Scientist: What surface of the target does the binder cover?

Colleague: The target is a bacterial DUF3127 domain-containing protein. The binder, a 63-residue miniprotein, lies across its beta strands and nearby loops, where aromatic side chains are exposed among lysines and arginines. Every structure and binding outcome here is computed, not measured.

Scientist: Here is the target sequence: MSNKFETTGTLKAIMDTQQISDRFRKREFALEIADGNYPQMVKFQLVQDKCELLDTFKVGDELKVHFNLKGREYTRRDTGATDYFTNIEAWRLEAAGNGAAAGDGMNQDFGPGPDDYDQRGPADDDPPF

And the starting binder: EEEEEEEEEEDFENEEARQLLFTAKSWLEDQAEKGMSEKEVKDIYRDIVREIKKKVRAEKKKQ

In silico complex, binder last:
């Protein structure tokens, strides 16, 4: 209910895991999200064990990504101005390519001709070897 | 007489370092909500800050 979101898109880039210290690592990936006429290229972050979630996917895969919006207000020391960091942190990835014809499983595209199953008289003289 | 003020996020001039610190803080806040002790949180954070500072110093000395 709170800060849990999901989206689908195509895995566009996979970046290497960065080991920041002995006890902290992160990894990033880019997702192409279709939204209207202009796709959005969005970078997501994974931390710690979640870095391994990408190991079973490759560029080009369609994913469903579950994520949180992470943010922090801070004051810039050089100017005193208030600024904001925002990260999109993924915590679950799933394959999302449902090729099933979306609820309309009726296939009328069997239109070209009824099984032009031309079994011509078997000119097949012997079993192939 | 070094006054240890709480300014662990002073690497503001290096945007990459600031992004790393923010990511670490965010993760540690989640761990604290899940029960990680305040001492462990601070210890991990300090370790991360140390590693980032080393990287920043090493880049400056390559001149």
């Amino acid at each position: 209910m709170s800060n849990k979101f999901e989206t689908t898109g195509t895995l566009k880039a996979i970046m290497d895991t960065q080991q920041i210290s002995d006890r902290f690592r992160k990894r990033e990936f880019a997702l192409e999200i279709a939204d209207g006429n202009y796709p959005q290229m969005v970078k997501f972050q994974l931390v710690q064990d979640k870095c391994e979630l990408l190991d079973t996917f490759k560029v080009g895969d369609e994913l469903k990504v579950h994520f949180n919006l992470k943010g922090r207000e801070y004051t810039r020391r050089d100017t005193g101005a208030t600024d904001y960091f925002t990260n999109i942190e993924a915590w679950r990835l799933e394959a999302a390519g449902n090729g099933a014809a979306a609820g309309d499983g009726m296939n009328q595209d069997f239109g070209p001709g009824p099984d032009d199953y031309d079994q011509r008289g078997p000119a097949d003289d012997d079993p192939p070897f | 007489e070094e006054e240890e003020e709480e300014e662990e996020e002073e690497d503001f001039e290096n945007e990459e370092a600031r992004q790393l610190l923010f990511t670490a803080k965010s993760w540690l806040e989640d761990q604290a909500e899940k029960g990680m002790s305040e001492k462990e949180v601070k210890d991990i954070y300090r370790d991360i800050v140390r590693e980032i500072k080393k990287k920043v110093r090493a880049e400056k000395k390559k001149q």

Each mutant is compared with the reference, the best design so far. What happens with F22M and W27R?

Colleague: They are predicted to impair binding severely. In the binder's second helix, Phe22 rests against target Lys70 through Arg72 and Phe85 through Asn87, while Trp27 covers target Phe24, Val47 and Gln48. With both rings gone, no reliable pose emerges, and the loss can't be assigned to either edit.

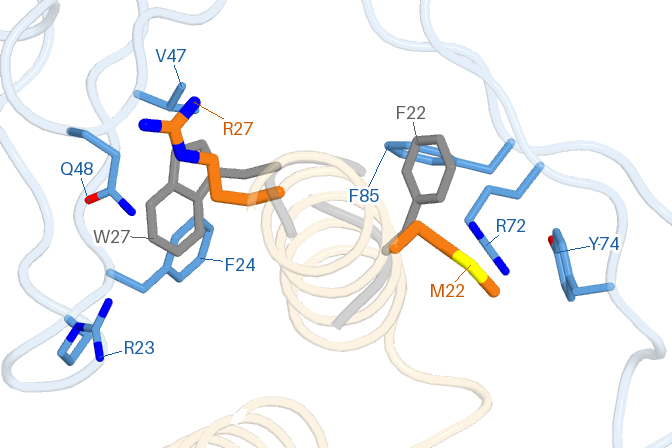
F22M and W27R near target Phe24, Val47, Arg72 and Phe85, with old side chains gray, new ones orange and target residues blue. In every panel, a dashed line is a polar contact in that particular model; some don't hold up in repeat predictions, and the text doesn't count them.

Scientist: What about F22L with E29D?

Colleague: Predicted binding is about unchanged. Leu22 finds target Tyr74 and Phe85, and Asp29, further along the helix, keeps the salt bridge to target Arg72. A few contacts elsewhere lapse, but position 22 apparently needn't be aromatic.

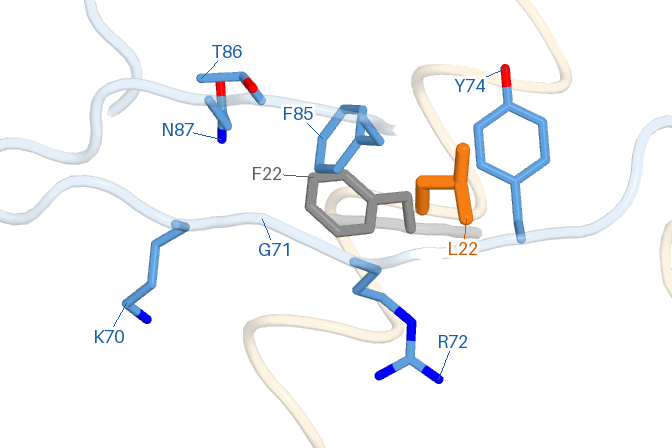
F22L beside target Arg72, Tyr74 and Phe85.

Scientist: And A24V with I52V?

Colleague: This pair is predicted to impair binding. Val24, in the second helix, meets target Phe24 as alanine does, and position 52, in the third, still only grazes target Ile20. Binder Gln19 loses its packing on target Phe85. Branched valine may fit the tight spot or the helix less well, but the contacts don't settle it.

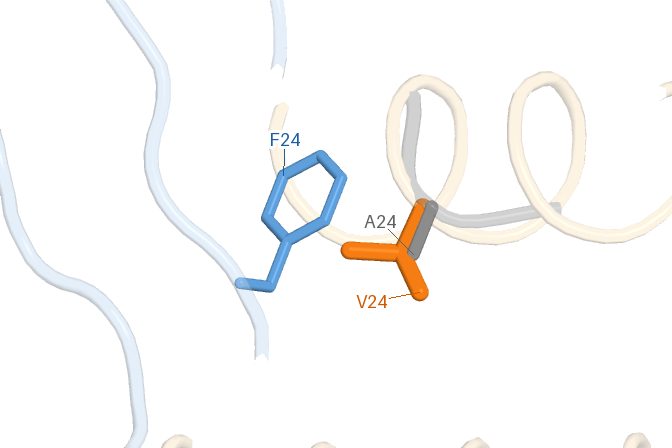
A24V against target Phe24.

Scientist: How do D47E and K55R fare?

Colleague: They are predicted to improve binding, and become the reference. Both lie in the third helix. Asp47 hardly reaches the target, whereas the longer Glu47 forms a salt bridge with target Arg23 and hydrogen bonds to Ser21 and the backbone of Asp22 and Arg23, despite Asp22's like charge. Arg55 bonds to the backbone of target Gln19, where lysine has no steady partner. Extra reach plausibly helps at either position.

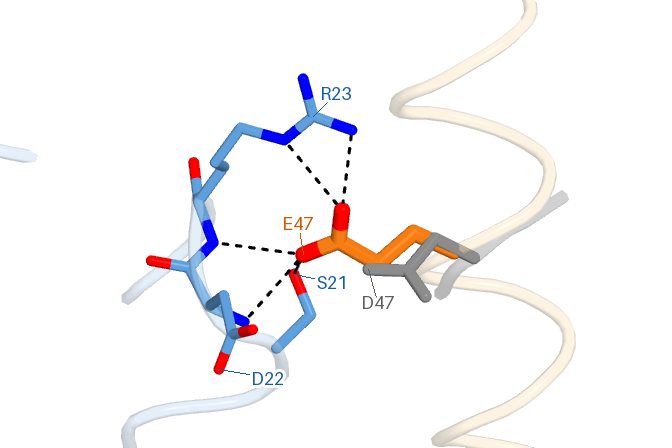
D47E beside target Ser21, Asp22 and Arg23.

Scientist: What do D30S and K34V do?

Colleague: They leave predicted binding much the same. Ser30, in the second helix, gives up the salt bridge to target Lys70 but also removes a like charge near target Glu89, so the effects may cancel. Val34 loses only a glancing touch on target Pro127.

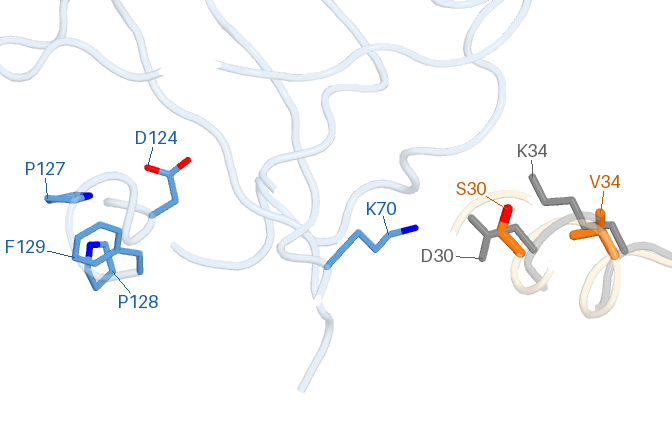
D30S and K34V with target Lys70 and Pro127.

Scientist: Suppose we take F22Y and I48V?

Colleague: Again, little change is predicted. In the current reference, Phe22 lies against target Arg72, Tyr74 and Phe85, and tyrosine does likewise. Val48, in the third helix, keeps isoleucine's contact with target Phe24. Both swaps seem to preserve the hydrophobic packing.

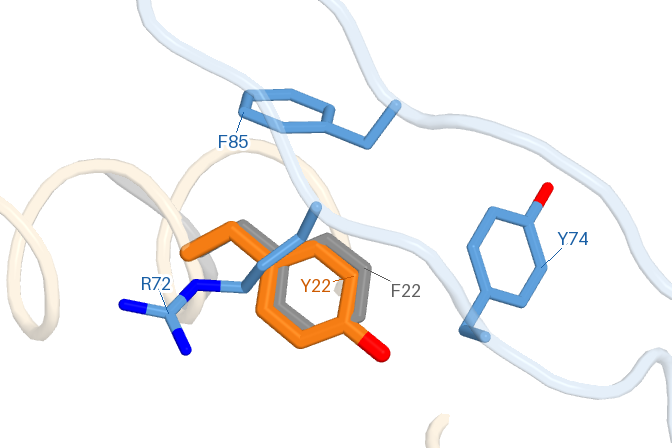
F22Y among target Arg72, Tyr74 and Phe85.

Scientist: How about E47S and E51Q?

Colleague: That mutant is predicted to impair binding sharply. Short, neutral Ser47 just brushes target Ser21, losing glutamate's hydrogen bonds and salt bridge, although binder Glu40 now pairs with target Arg23. Gln51, a turn along, still sits against target Ile20 and Ser21, so position 47 is the likelier cause.

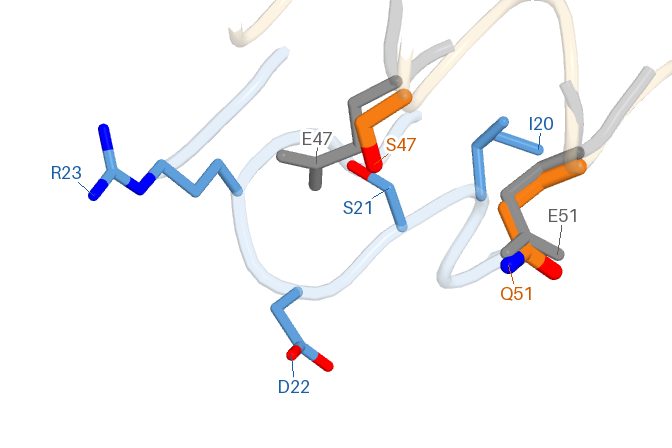
E47S and E51Q along target Ile20, Ser21, Asp22 and Arg23.

Scientist: And K25R together with I48V?

Colleague: The prediction is essentially level with the reference. Arg25, in the second helix, lies against target Arg72 as lysine does, retaining both the packing and the nearby like charge. Val48 again keeps its hold on target Phe24.

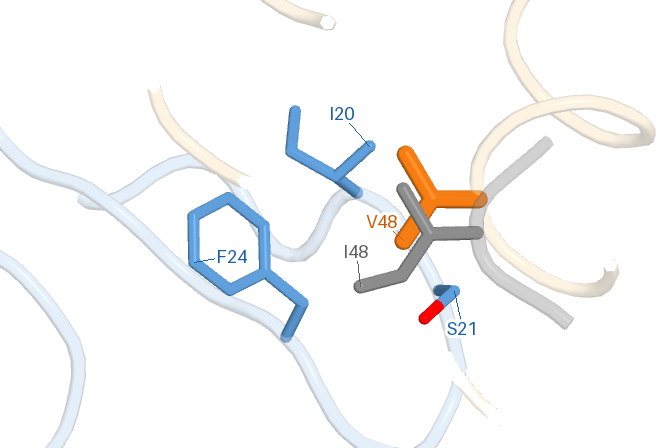
I48V near target Ile20, Ser21 and Phe24.

Scientist: What comes of D11F and E13I?

Colleague: No real shift in binding is predicted. In the first helix, Asp11 leans on target Arg77 and Glu13 skims it. Neither hydrophobic replacement finds a lasting partner, while binder Phe12 takes up contact with Arg77. These acids appear dispensable.

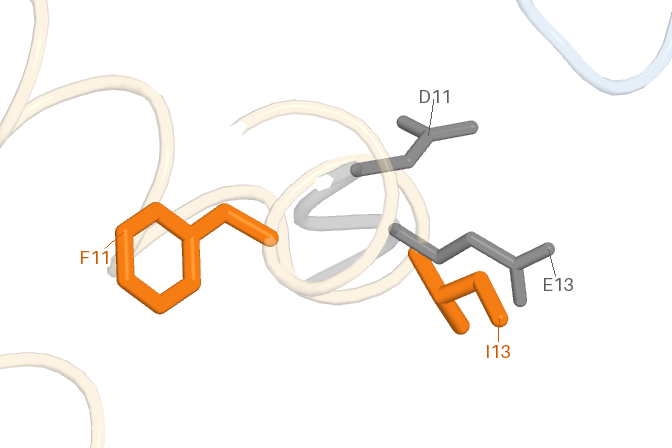
D11F and E13I, with the old binder laid onto the new pose and no target residue close enough to draw.

Scientist: Where do E29F and I52K leave us?

Colleague: They are predicted to impair binding. Phe29 forfeits the salt bridge to target Arg72, Lys52 loses a faint contact with target Ile20, and neither gains anything. Binder Arg18, Lys25 and Glu51 also lose packing. The missing acid is a plausible cause, though position 52 may contribute.

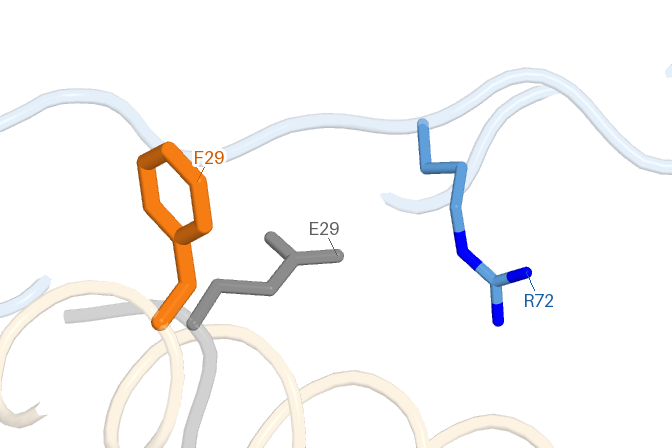
E29F near target Arg72.

Scientist: What about K25A with S26Y?

Colleague: These edits are predicted to impair binding. Ser26, in the second helix, scarcely meets the target; Tyr26 spreads over target Lys70, Gly71, Arg72 and Phe85 and bonds to the backbone there. But Ala25 largely lets go of Arg72, binder Asp30 loses its salt bridge, and Glu47 loses hydrogen bonds. The big ring may gain local contact by displacing the binder.

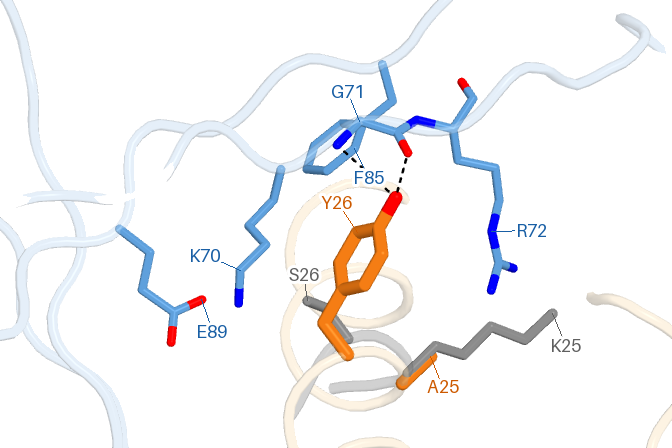
S26Y and K25A near target Lys70, Gly71, Arg72 and Phe85.

Scientist: And Q31F with I44Y?

Colleague: They are predicted to impair binding greatly, leaving no dependable pose. Gln31, in the second helix, has no regular target partner, while Ile44, in the third, lies against target Arg23. The added rings might crowd the interface or the binder's own helices, but that is conjecture.

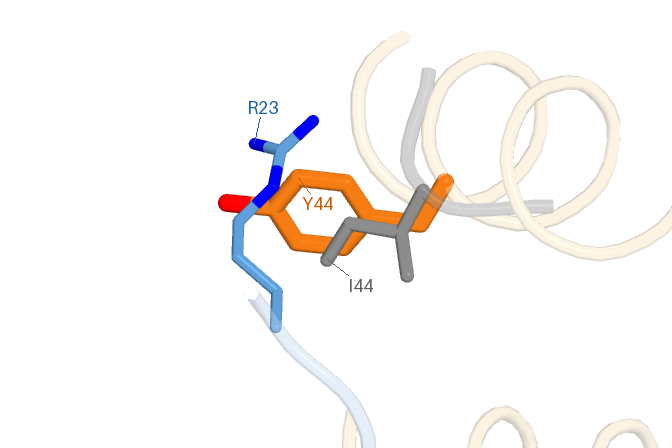
I44Y near target Arg23, with the mutant laid onto the earlier design's pose.

Scientist: How does the mutant with E10Q and S26N do?

Colleague: It is predicted to improve binding, so it becomes the reference. Asn26 hydrogen bonds to target Arg72, which serine hardly reaches, although binder Thr23 loses its bond to target Gln45. Position 10, in the first helix, makes no sustained contact before or after. The compact amide at 26 is the likelier contributor, though it isn't tested alone.

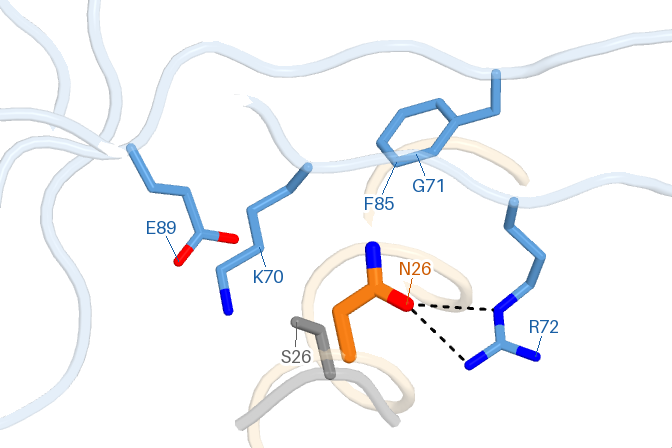
S26N beside target Lys70, Gly71 and Arg72.

Scientist: What happens with N26W and R55W?

Colleague: Together they are predicted to impair binding heavily. Trp26 trades the hydrogen bond to target Arg72 for broad packing on Lys70 through Arg72, Phe85 and Asn87. Trp55 loses arginine's light contact with target Gln18 through Ile20. As with tyrosine, bulk at 26 may be a poor fit, though the second edit clouds that reading.

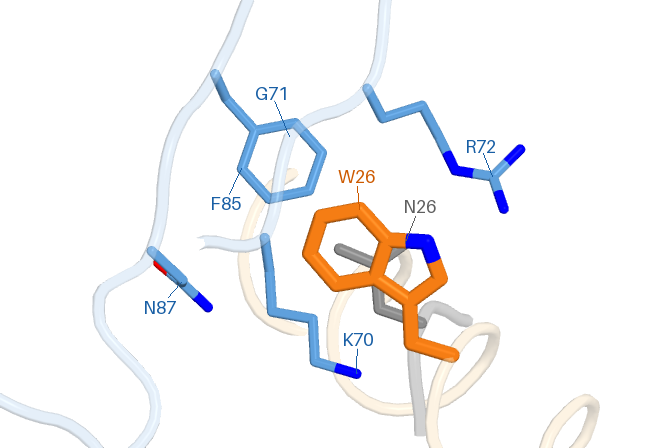
N26W against target Lys70, Gly71, Arg72, Phe85 and Asn87.

Scientist: And D11T plus E47K?

Colleague: That combination is predicted to impair binding by a wide margin. Lys47 pairs with target Asp22 but abandons glutamate's hydrogen bonds and its bridge to target Arg23. Binder Glu40 picks up Arg23, evidently without compensating. Thr11 loses target Arg77, but so does the tolerated Phe11, which points to position 47.

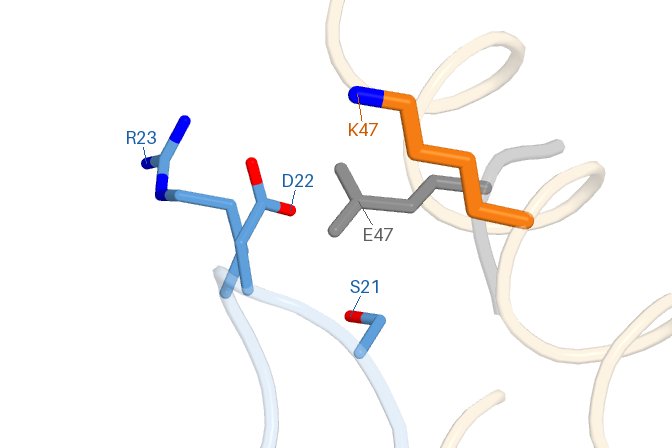
E47K beside target Ser21, Asp22 and Arg23.

Scientist: What do you get for L20I and E51G?

Colleague: They are predicted to improve binding, and carry forward as the reference. Binder Ile20, in the second helix, sits against target Ile20 and Lys26 just as leucine does. Gly51 gives up most of glutamate's packing on target Ile20 and Ser21. Binder Glu47 loses its Ser21 and Asp22 bonds, while Glu16 gains a hydrogen bond to target Gln18 and Glu40 a salt bridge to target Arg23. Removing a side chain may let the binder settle differently, but the contacts don't clearly explain the gain.

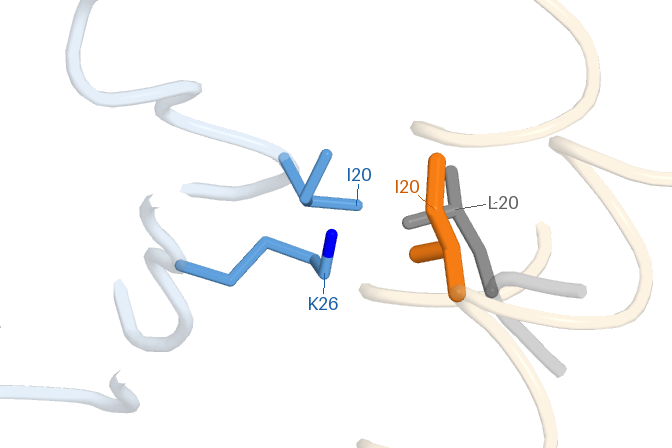
L20I against target Ile20 and Lys26.

Scientist: How about A24R and E40D?

Colleague: They are predicted to impair binding drastically, and the pose becomes uncertain. Arginine puts a long, charged chain where alanine nestles against target Phe24. Aspartate shortens the third-helix acid that reaches target Arg23. Either could matter, though the valine mutant also suggests little room at 24.

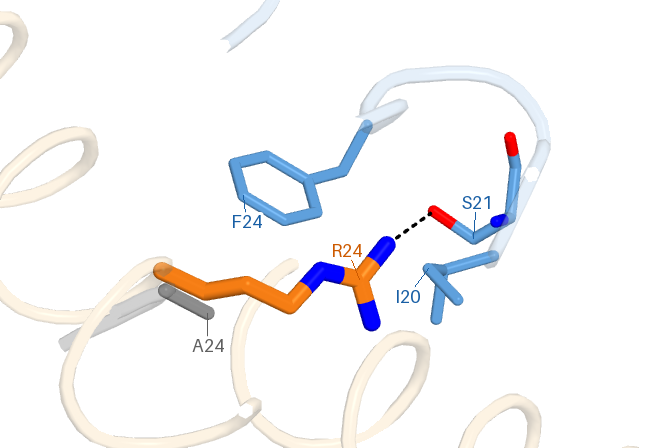
A24R near target Ile20, Ser21 and Phe24.

Scientist: And D11Y with I48R?

Colleague: The pair is predicted to impair binding severely, with no trustworthy pose. Asp11 only skirts target Arg77, whereas Ile48 rests on target Phe24. Since an aromatic at 11 is tolerated in another mutant, I suspect Arg48, which brings positive charge to a hydrophobic patch beside target Arg23.

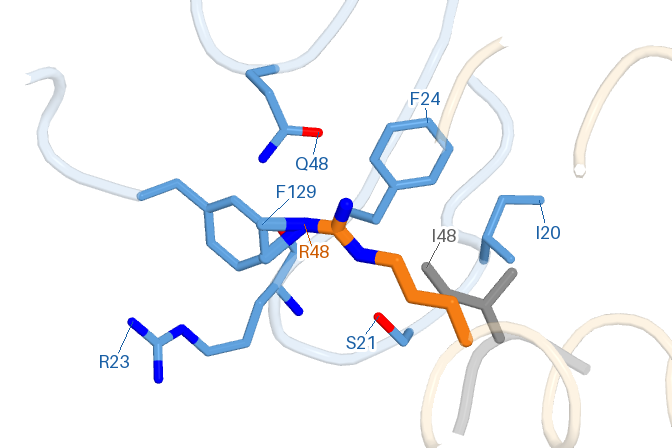
I48R near target Ile20, Arg23 and Phe24.

Scientist: Which design is best overall?

Colleague: The one carrying E10Q, L20I, S26N, D47E, E51G and K55R. It is predicted to bind far better than the starting design, with a confidently modelled interface.

Its sequence is: EEEEEEEEEQDFENEEARQILFTAKNWLEDQAEKGMSEKEVKDIYREIVRGIKKRVRAEKKKQ

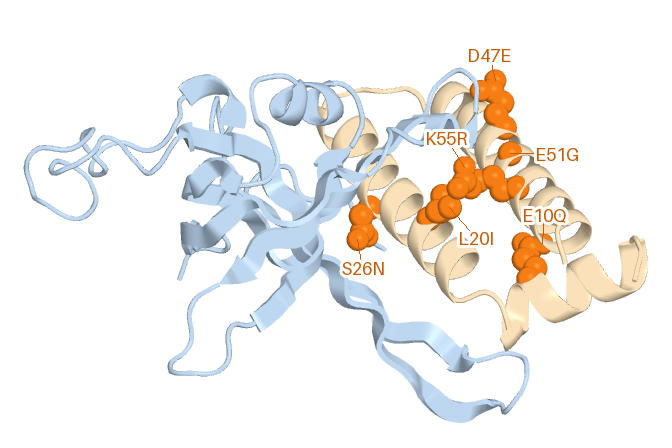
The final complex, with the target pale blue, the binder pale orange and side chains that differ from the start as orange spheres.

Scientist: So what does this target want from a binder?

Colleague: The predictions favor hydrophobic cover for its exposed rings. Target Phe24 is met by binder Ala24, Trp27 and Ile48, with valine tolerated at 48. Target Tyr74 and Phe85 take phenylalanine, tyrosine or leucine at binder position 22, and target Ile20 and Lys26 take an aliphatic side chain at 20.

Around that core, they favor acidic and polar partners for the arginines. Target Arg23 pairs with binder Glu47, the best-supported choice, and Glu40, while Ile44 lies against it. Target Arg72 suits a compact amide at binder position 26 and an acid at 29. The best design also has glycine at 51 and arginine at 55, while binder positions 11, 13, 30 and 34 seem forgiving.

They disfavor serine or lysine at binder position 47, larger residues at 24, big rings at 26 or 44, and arginine facing target Phe24. Since every mutant pairs two edits, these preferences remain inferences.